User: The target is a bacterial zinc-dependent peptidase: MFGSIKHWFQQRRLERARIAEPLWRATVADLPLLAGLNPLERARLHELASLFLAEKALEAAGGLELSPEMGPLIAAQACLPILNLGLHYYRGWHSIILYPEGFLARHDYTDAIGLVHSVHRPLIGEAWERGPVVLSWADVAEARAEPGLNVVIHEMAHKLDMLNGEVNGLPPLHRNMAVADWSRAFNTAYRRLCREVDRGQPTALDPYAAESPGEFFALISEAFFETPRLVIEHYPEVYRQLQDFYRQDPLARSPDRQAPPLASAPPGSTVPE
The starting minibinder is: MIKGETEKSLEYLKSSIKYQALSKKYRKVYQEYKGKGNPEEYRRQYVKVKEETREEIKGFLAALEEAFE

This is the structural model for those sequences.
């Protein structure tokens, strides 16, 4: 009986090894952040997304039934940051666990144990070092309709950050990049955000970015791809570092089509003087 | 299993769960209070949501920690 579950997942991976062209076109059409990609970039993203799904085990949890559009939607968003880096930047982890919605508000001990068993049992081996990616399908699907928030890119940015073994908002920079320039740009921006949050002032990013340098890197990476105008306007030196690291310029893809993002930081409180 | 790698994986997973539990709630607070001209009330609701969410997921995070032991 359960031999067929393992076989079913293996066959699903093989079926997803190459995303069928009609499904890929529908997937890209559903994602506004991809609208500015040229044909060469779309073809490269298609190949990366197909390889991503061949290498990452997508597992349903919490009663979710997987459907054919779920993998491609995740992979298209996940592979955008590595479009000009390559799939080896996502090495060291192998599983995406997908919950329907609301699972994170539950306090069910069984759900936590089930998550840990998924992490340990299917992933035990030499490639187990970075933990699985856990996503809510409802949150992933909202990327189609709601610009400015991208939970998939957020988690992928964390995976990039983890590559050099420290949780500090410093991904593995290219040889032609200076760590000192990156650190100066990011520390300046992060310290300013932290001060604004501490004082109850308006922030360009979600105040969650002040939780750590790693969260700042993840949230600014979301904004870099989803709302690049916000990043260039509020954090221009960070934009340049992200442009060099990701080897992409999202603002240049559609410089005049940007609407003010909903992901703008909430209005901060006026600190009593 | 090397302790440092397991600890990093657990910390990543906990951080990811916290973020995902908060993201919709923060957006809801922003939509509720944007343009109302009361930034201090917005900040209070933001802090409230953060604390409530921490309590909501506390048991789940604790169970996750125990399962990694």
């Amino acid at each position: 009986m359960f031999g067929s579950i393992k076989h079913w997942f293996q066959q699903r991976r093989l079926e997803r090894a190459r995303i069928a062209e009609p499904l890929w076109r529908a997937t890209v059409a559903d994602l506004p952040l991809l609208a500015g990609l040229n044909p060469l970039e779309r073809a490269r993203l298609h190949e990366l997304a197909s390889l991503f799904l061949a290498e990452k085990a997508l597992e349903a949890a919490g009663g979710l039934e997987l459907s054919p559009e779920m993998g491609p939607l995740i992979a298209a968003q996940a592979c955008l940051p590595i479009l000009n880096l390559g799939l080896h930047y996502y090495r060291g982890w192998h599983s995406i666990i997908l919950y329907p919605e609301g699972f994170l508000a539950r306090h069910d001990y069984t759900d936590a144990i089930g998550l840990v068993h998924s992490v340990h049992r299917p992933l035990i081996g030499e490639a187990w070092e970075r933990g699985p990616v856990v996503l809510s399908w409802a949150d992933v699907a909202e990327a189609r309709a709601e610009p400015g928030l991208n939970v998939v890119i957020h988690e992928m940015a964390h995976k990039l950050d983890m590559l050099n073994g420290e949780v500090n908002g410093l991904p593995p920079l290219h040889r032609n990049m200076a760590v000192a320039d990156w650190s100066r740009a990011f520390n300046t921006a992060y310290r300013r955000l932290c001060r604004e949050v501490d004082r109850g002032q308006p922030t360009a990013l979600d105040p969650y970015a002040a939780e750590s340098p790693g969260e700042f890197f993840a949230l600014i990476s979301e904004a870099f791809f989803e709302t690049p105008r916000l990043v260039i306007e509020h954090y221009p030196e960070v934009y340049r570092q992200l442009q060099d690291f990701y080897r992409q310029d999202p603002l240049a893809r559609s410089p005049d089509r940007q609407a003010p993002p909903l992901a703008s930081a909430p209005p901060g409180s006026t600190v009593p003087e | 299993m090397i302790k440092g790698e397991t600890e990093k994986s657990l910390e990543y997973l906990k951080s990811s769960i916290k973020y995902q539990a908060l993201s919709k709630k923060y957006r809801k607070v922003y939509q509720e209070y944007k343009g109302k001209g009361n930034p201090e009330e917005y900040r209070r609701q933001y802090v409230k949501v953060k604390e409530e969410t921490r309590e909501e997921i506390k048991g789940f995070l604790a169970a996750l920690e125990e399962a990694f032991e």

Reply: The structures and effects discussed here are computed by a prediction model, not measured, so real binding may differ.

User: Would Y46R/F60L be a step backward for this binder?

Reply: No, it is a predicted step forward and becomes the running best. In the binder's third helix, Leu60 keeps Phe60's contacts with target Ala112 and Leu115 and trades Asp111 for Phe103, a plausibly better nonpolar match. Tyr46 lay against target Pro207, whereas Arg46 only brushes Pro207 and Val197. Neither swap can take the credit alone.

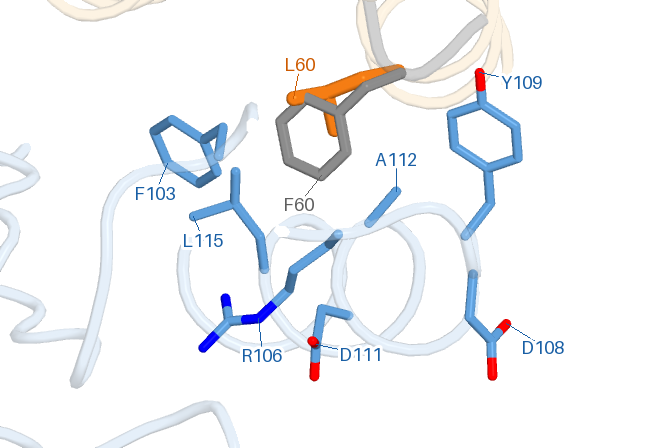
F60L near Phe103, Ala112 and Leu115, with the old side chain gray, the new one orange and target residues blue. Each close-up shows one of several predicted models, with close polar atoms joined by dashes; the text counts only contacts that most of the models share.

User: Should I prioritize Q20I/R43Y when choosing which binders to make?

Reply: No, deprioritize it; predicted binding falls sharply. Binder Gln20 hydrogen-bonds to the backbone of target Val134, and Arg43 to that of Arg199. Isoleucine's side chain cannot hydrogen-bond, which may matter, but the mutant cannot be placed reliably, so the cause is uncertain.

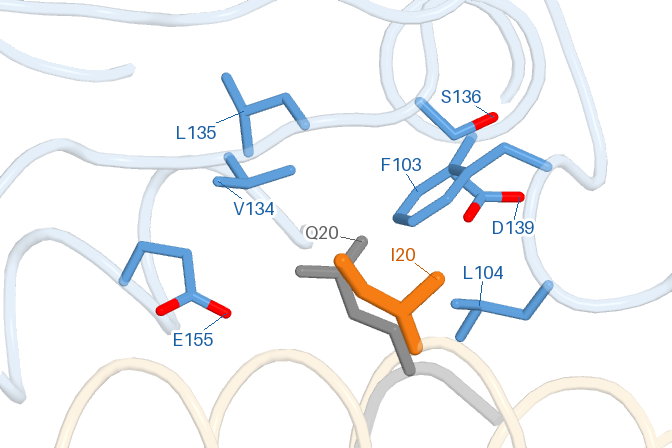
Q20I with target Val134, Leu135 and Ser136.

User: Where does the E56V mutant land relative to the running best?

Reply: Below it in predicted binding. Glu56, in the binder's third helix, only grazes target Leu104, while Val56 rests against His107. The contacts don't explain the decline, though valine is generally less suited to a helix than glutamate.

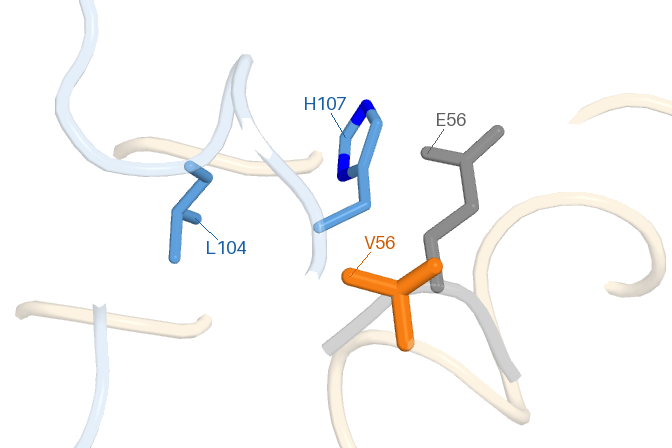
E56V with target Leu104 and His107.

User: Tell me whether the Y19L/A21M mutant gains or loses affinity for the target.

Reply: It is predicted to lose a great deal. Tyr19, in the binder's first helix, lies against target His154 and Tyr208 and hydrogen-bonds to Glu222, while Ala21 skims Leu104. Leucine lacks the ring and hydroxyl, and methionine adds bulk. Either could be responsible, and no dependable bound structure emerges.

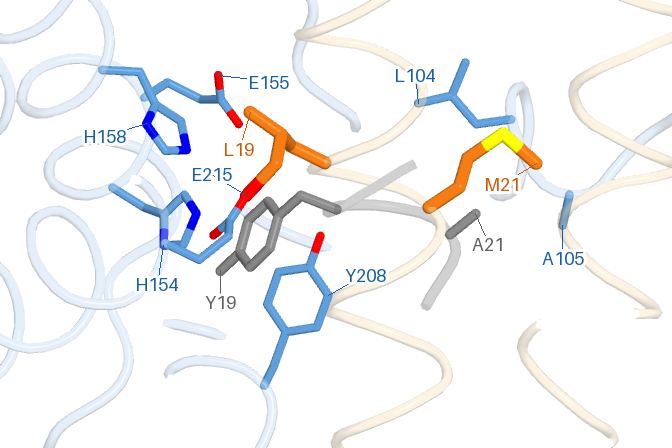
Y19L/A21M with target Leu104, His154 and Tyr208.

User: Does the A63L mutant retain less affinity for the target than the running best?

Reply: No, it is expected to retain about the same, so Ala63 stays. That alanine, in the binder's third helix, hardly reaches target Val116, whereas leucine settles against Tyr109 and Ala112. There seems to be room for a larger side chain, but little reward.

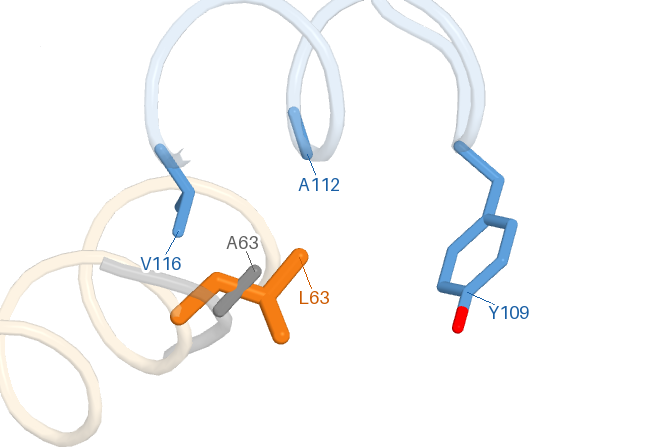
A63L with target Tyr109, Ala112 and Val116.

User: What happens to binding in the R27E mutant?

Reply: It is predicted to drop steeply. Arg27, in the binder's second helix, leans on target Leu149 and forms a salt bridge with Asp206. The mutant's placement is unreliable, but putting a negative charge near that aspartate would plausibly cause repulsion.

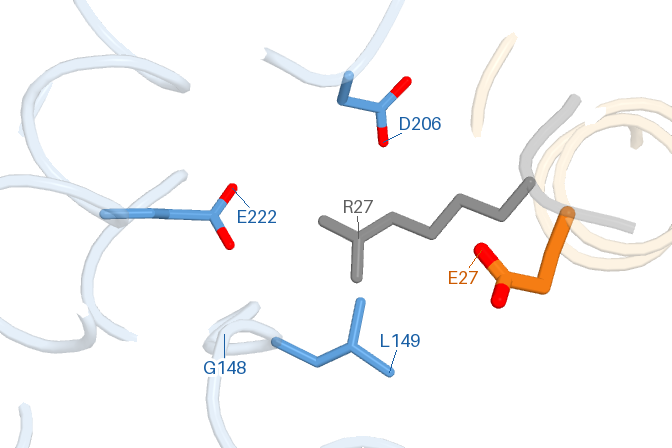
R27E laid onto the earlier design's pose, with target Leu149 and Asp206.

User: Would S16D/K24Q set this binder back?

Reply: Yes, modelled binding worsens greatly. Binder Ser16 hydrogen-bonds to target Glu155, whereas Asp16 brings a like charge close to it. Lys24 pairs with target Asp139 and Glu142, but neutral Gln24 only brushes Asp139. Binder Tyr19 also loses its bond to Glu222. Both swaps appear poorly matched to this acidic surface.

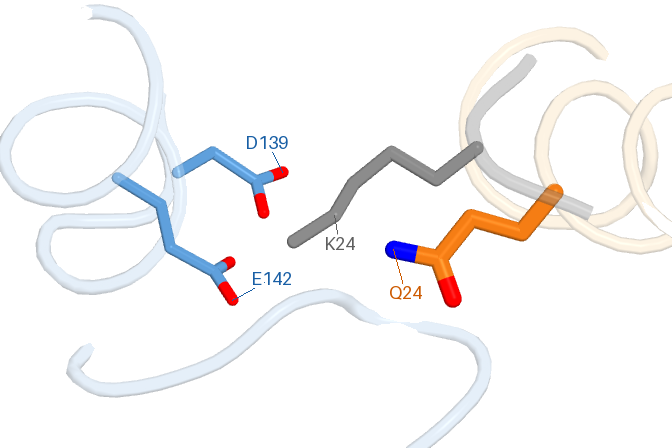
K24Q with target Asp139 and Glu142.

User: Should K24R/Y42I be a priority to make?

Reply: No, predicted binding falls. Binder Arg24 keeps the salt bridge to target Asp139 and reaches Gly102, but gives up Glu142. In the third helix, Tyr42 rested on target Gly200, while Ile42 finds no lasting partner. These losses may outweigh gains elsewhere, such as a salt bridge from binder Lys18 to target Glu211.

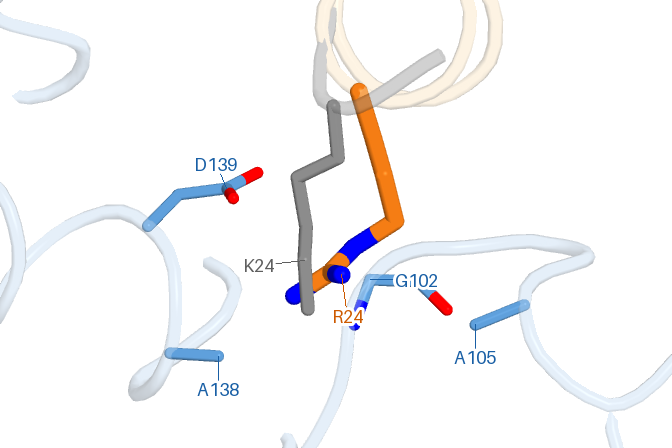
K24R with target Gly102 and Asp139, the old binder laid onto the new pose.

User: Where does K18L land against the running best?

Reply: Above it in the predictions, making it the new running best. Lysine and leucine alike only graze target Tyr208, so direct contact doesn't explain the gain. Nearby, binder Ile17 now meets target Leu104, and Gln20 gains hydrogen bonds to Tyr99 and the Ser136 backbone. Leucine may help the first helix seat better.

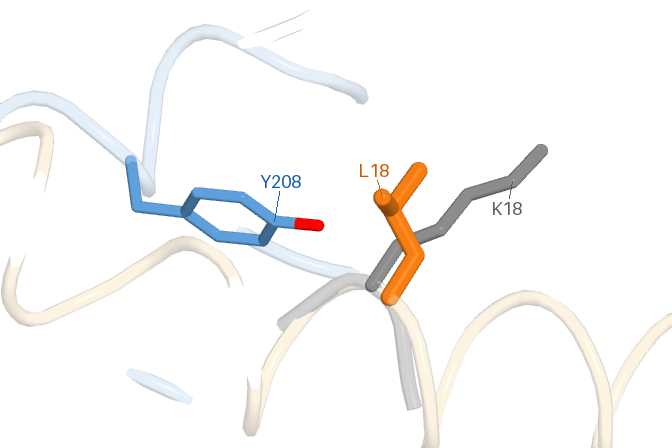
K18L with target Tyr208.

User: Tell me whether Y19K/Y42M gains or loses affinity.

Reply: It loses heavily in the model. Binder Lys19 still lies against target His154 and Tyr208, though a flexible chain may fill that space less well than a ring. Met42 lacks Tyr42's contact with target Gly200, and binder Leu13 and Tyr30 lose touch with Val119 and Pro202, respectively. The swaps' effects cannot be separated.

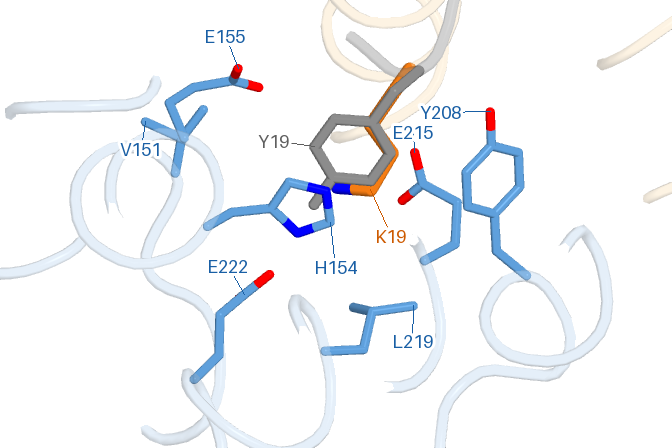
Y19K with target His154, Tyr208 and Glu222.

User: Does Y30L/L64V retain less affinity than the running best?

Reply: Yes, much less is predicted. Tyr30, in the binder's second helix, lies against target Pro202 and Pro207 and hydrogen-bonds to the Thr203 backbone, while Leu30 merely skims Thr203. In the third helix, Val64 contacts target Leu115 where Leu64 met Val116. The smaller side chains probably fit these surfaces less well.

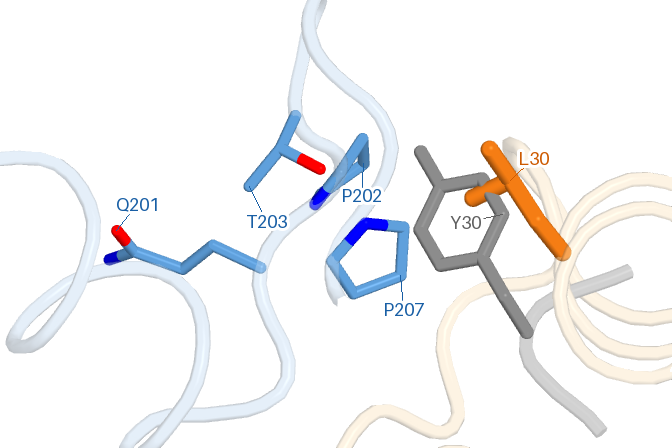
Y30L with target Pro202, Thr203 and Pro207.

User: What happens to binding with K24I/L60K?

Reply: It is expected to fall a long way. Binder Ile24 only brushes target Asp139 and Glu142, forfeiting lysine's salt bridges. Lys60 touches target Phe103 but leaves Ala112 and Leu115, which leucine covered. A nonpolar group beside acids and a charge beside a greasy patch both look like mismatches.

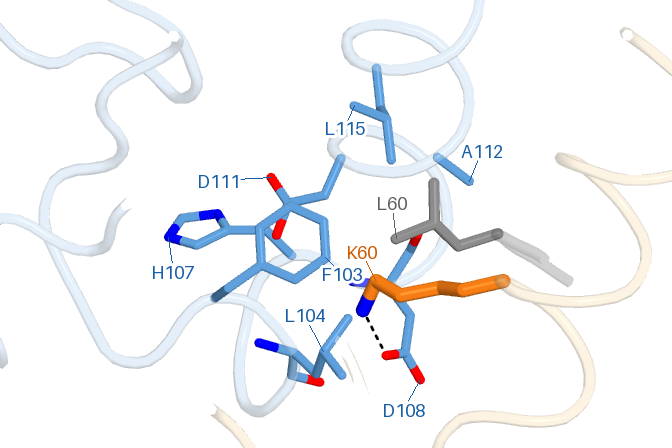
L60K with target Phe103, Ala112 and Leu115.

User: Would A21Y/K28E be a step backward?

Reply: Yes, a large one in the predictions. Binder Ala21 only grazes target Leu104, while Tyr21 presses against it and Phe103, hydrogen-bonding to the latter's backbone. However, binder Ile17 loses Leu104 and Gln20 loses Tyr99, suggesting that the ring displaces the first helix. Position 28 has no lasting target partner either way, though its charge reversal could matter.

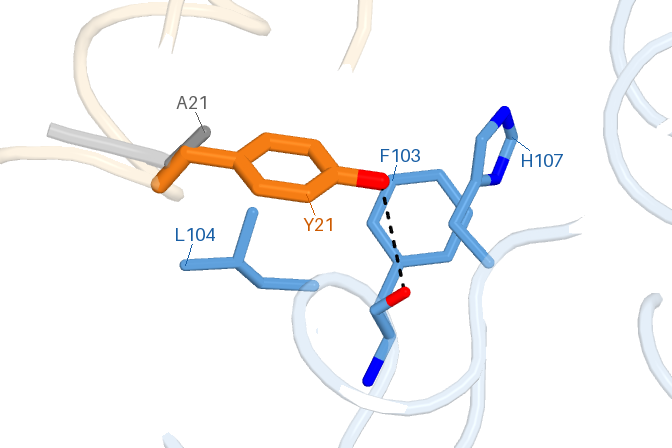
A21Y with target Phe103 and Leu104.

User: Should I prioritize making Y26F/R27E?

Reply: No, predicted binding falls severely, with no trustworthy placement on the target. Binder Tyr26 lies against target Tyr208 and hydrogen-bonds to Glu211 through a hydroxyl that phenylalanine lacks. Glu27 again removes the salt bridge to target Asp206. R27E alone was already very damaging, so this says little about Phe26.

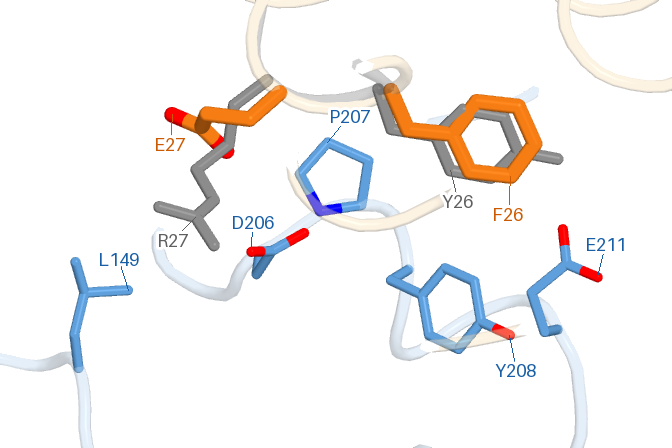
Y26F/R27E laid onto the earlier design's pose, with target Asp206, Tyr208 and Glu211.

User: Where does Y12Q/S23G land relative to the running best?

Reply: Above it in predicted binding, so it is carried forward. Binder Gln12 keeps Tyr12's contacts with target His158 and Met162, leaves Lys159, and hydrogen-bonds to His158 and Glu215 instead of Glu155. Binder Ser15 also gains bonds to Tyr208 and Glu215. In the binder's loop, Ser23 skimmed target Asp206 and Tyr208, and Gly23 skims only Asp206.

The new polar network may outweigh the loss of the Lys24–Asp139, Arg27–Asp206 and Tyr30–Thr203 bonds, but neither swap is isolated.

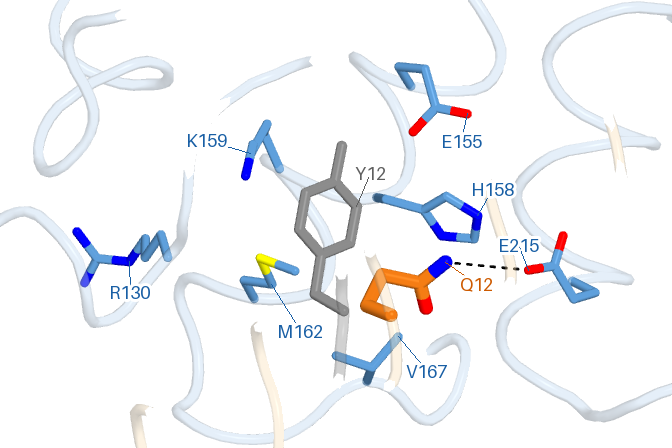
Y12Q with target Glu155, His158, Met162 and Glu215.

User: Which design is best overall?

Reply: The one carrying Y12Q/K18L/S23G/Y46R/F60L, which is predicted to bind far better than the start and has a confidently modelled interface.

Its sequence is: MIKGETEKSLEQLKSSILYQALGKKYRKVYQEYKGKGNPEEYRRQRVKVKEETREEIKGLLAALEEAFE

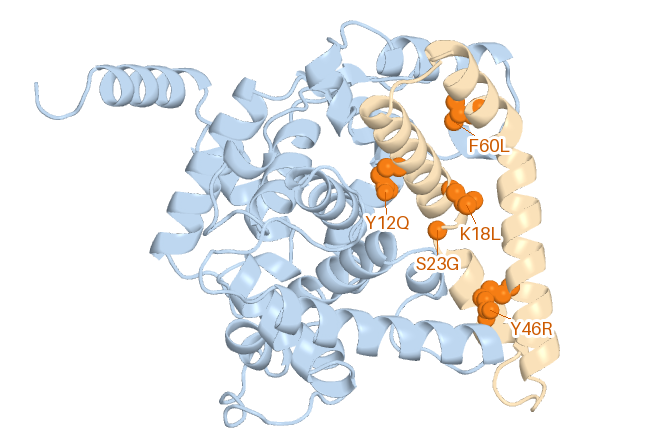
The whole final complex, with the target pale blue, the binder pale orange and side chains that differ from the start as orange spheres.

User: What does this target want from a binder?

Reply: The predictions favor a first helix rich in uncharged hydrogen-bonding side chains: Gln12 and Ser15 toward target Glu215, Ser16 toward Glu155, and Gln20 toward Tyr99 and the Val134–Ser136 strand. They also favor aromatic Tyr19 against His154 and Tyr208, with leucine over lysine at 18.

Further along the binder, they favor Lys24 facing target Glu142, arginine over glutamate at 27, and tyrosines at 30 and 42 against Pro202 and Gly200. Nonpolar Leu60 and Leu64 suit the patch around target Ala112, Leu115 and Val116, while position 63 accepts alanine or leucine.

The clearest things to avoid are glutamate at 27 and valine at 56, each unfavorable alone. From paired swaps, and so less certainly, the predictions also disfavor an acid at 16, bulk at 21, a neutral residue at 24, a charge at 60, and replacing Tyr19, Gln20, Tyr30 or Tyr42.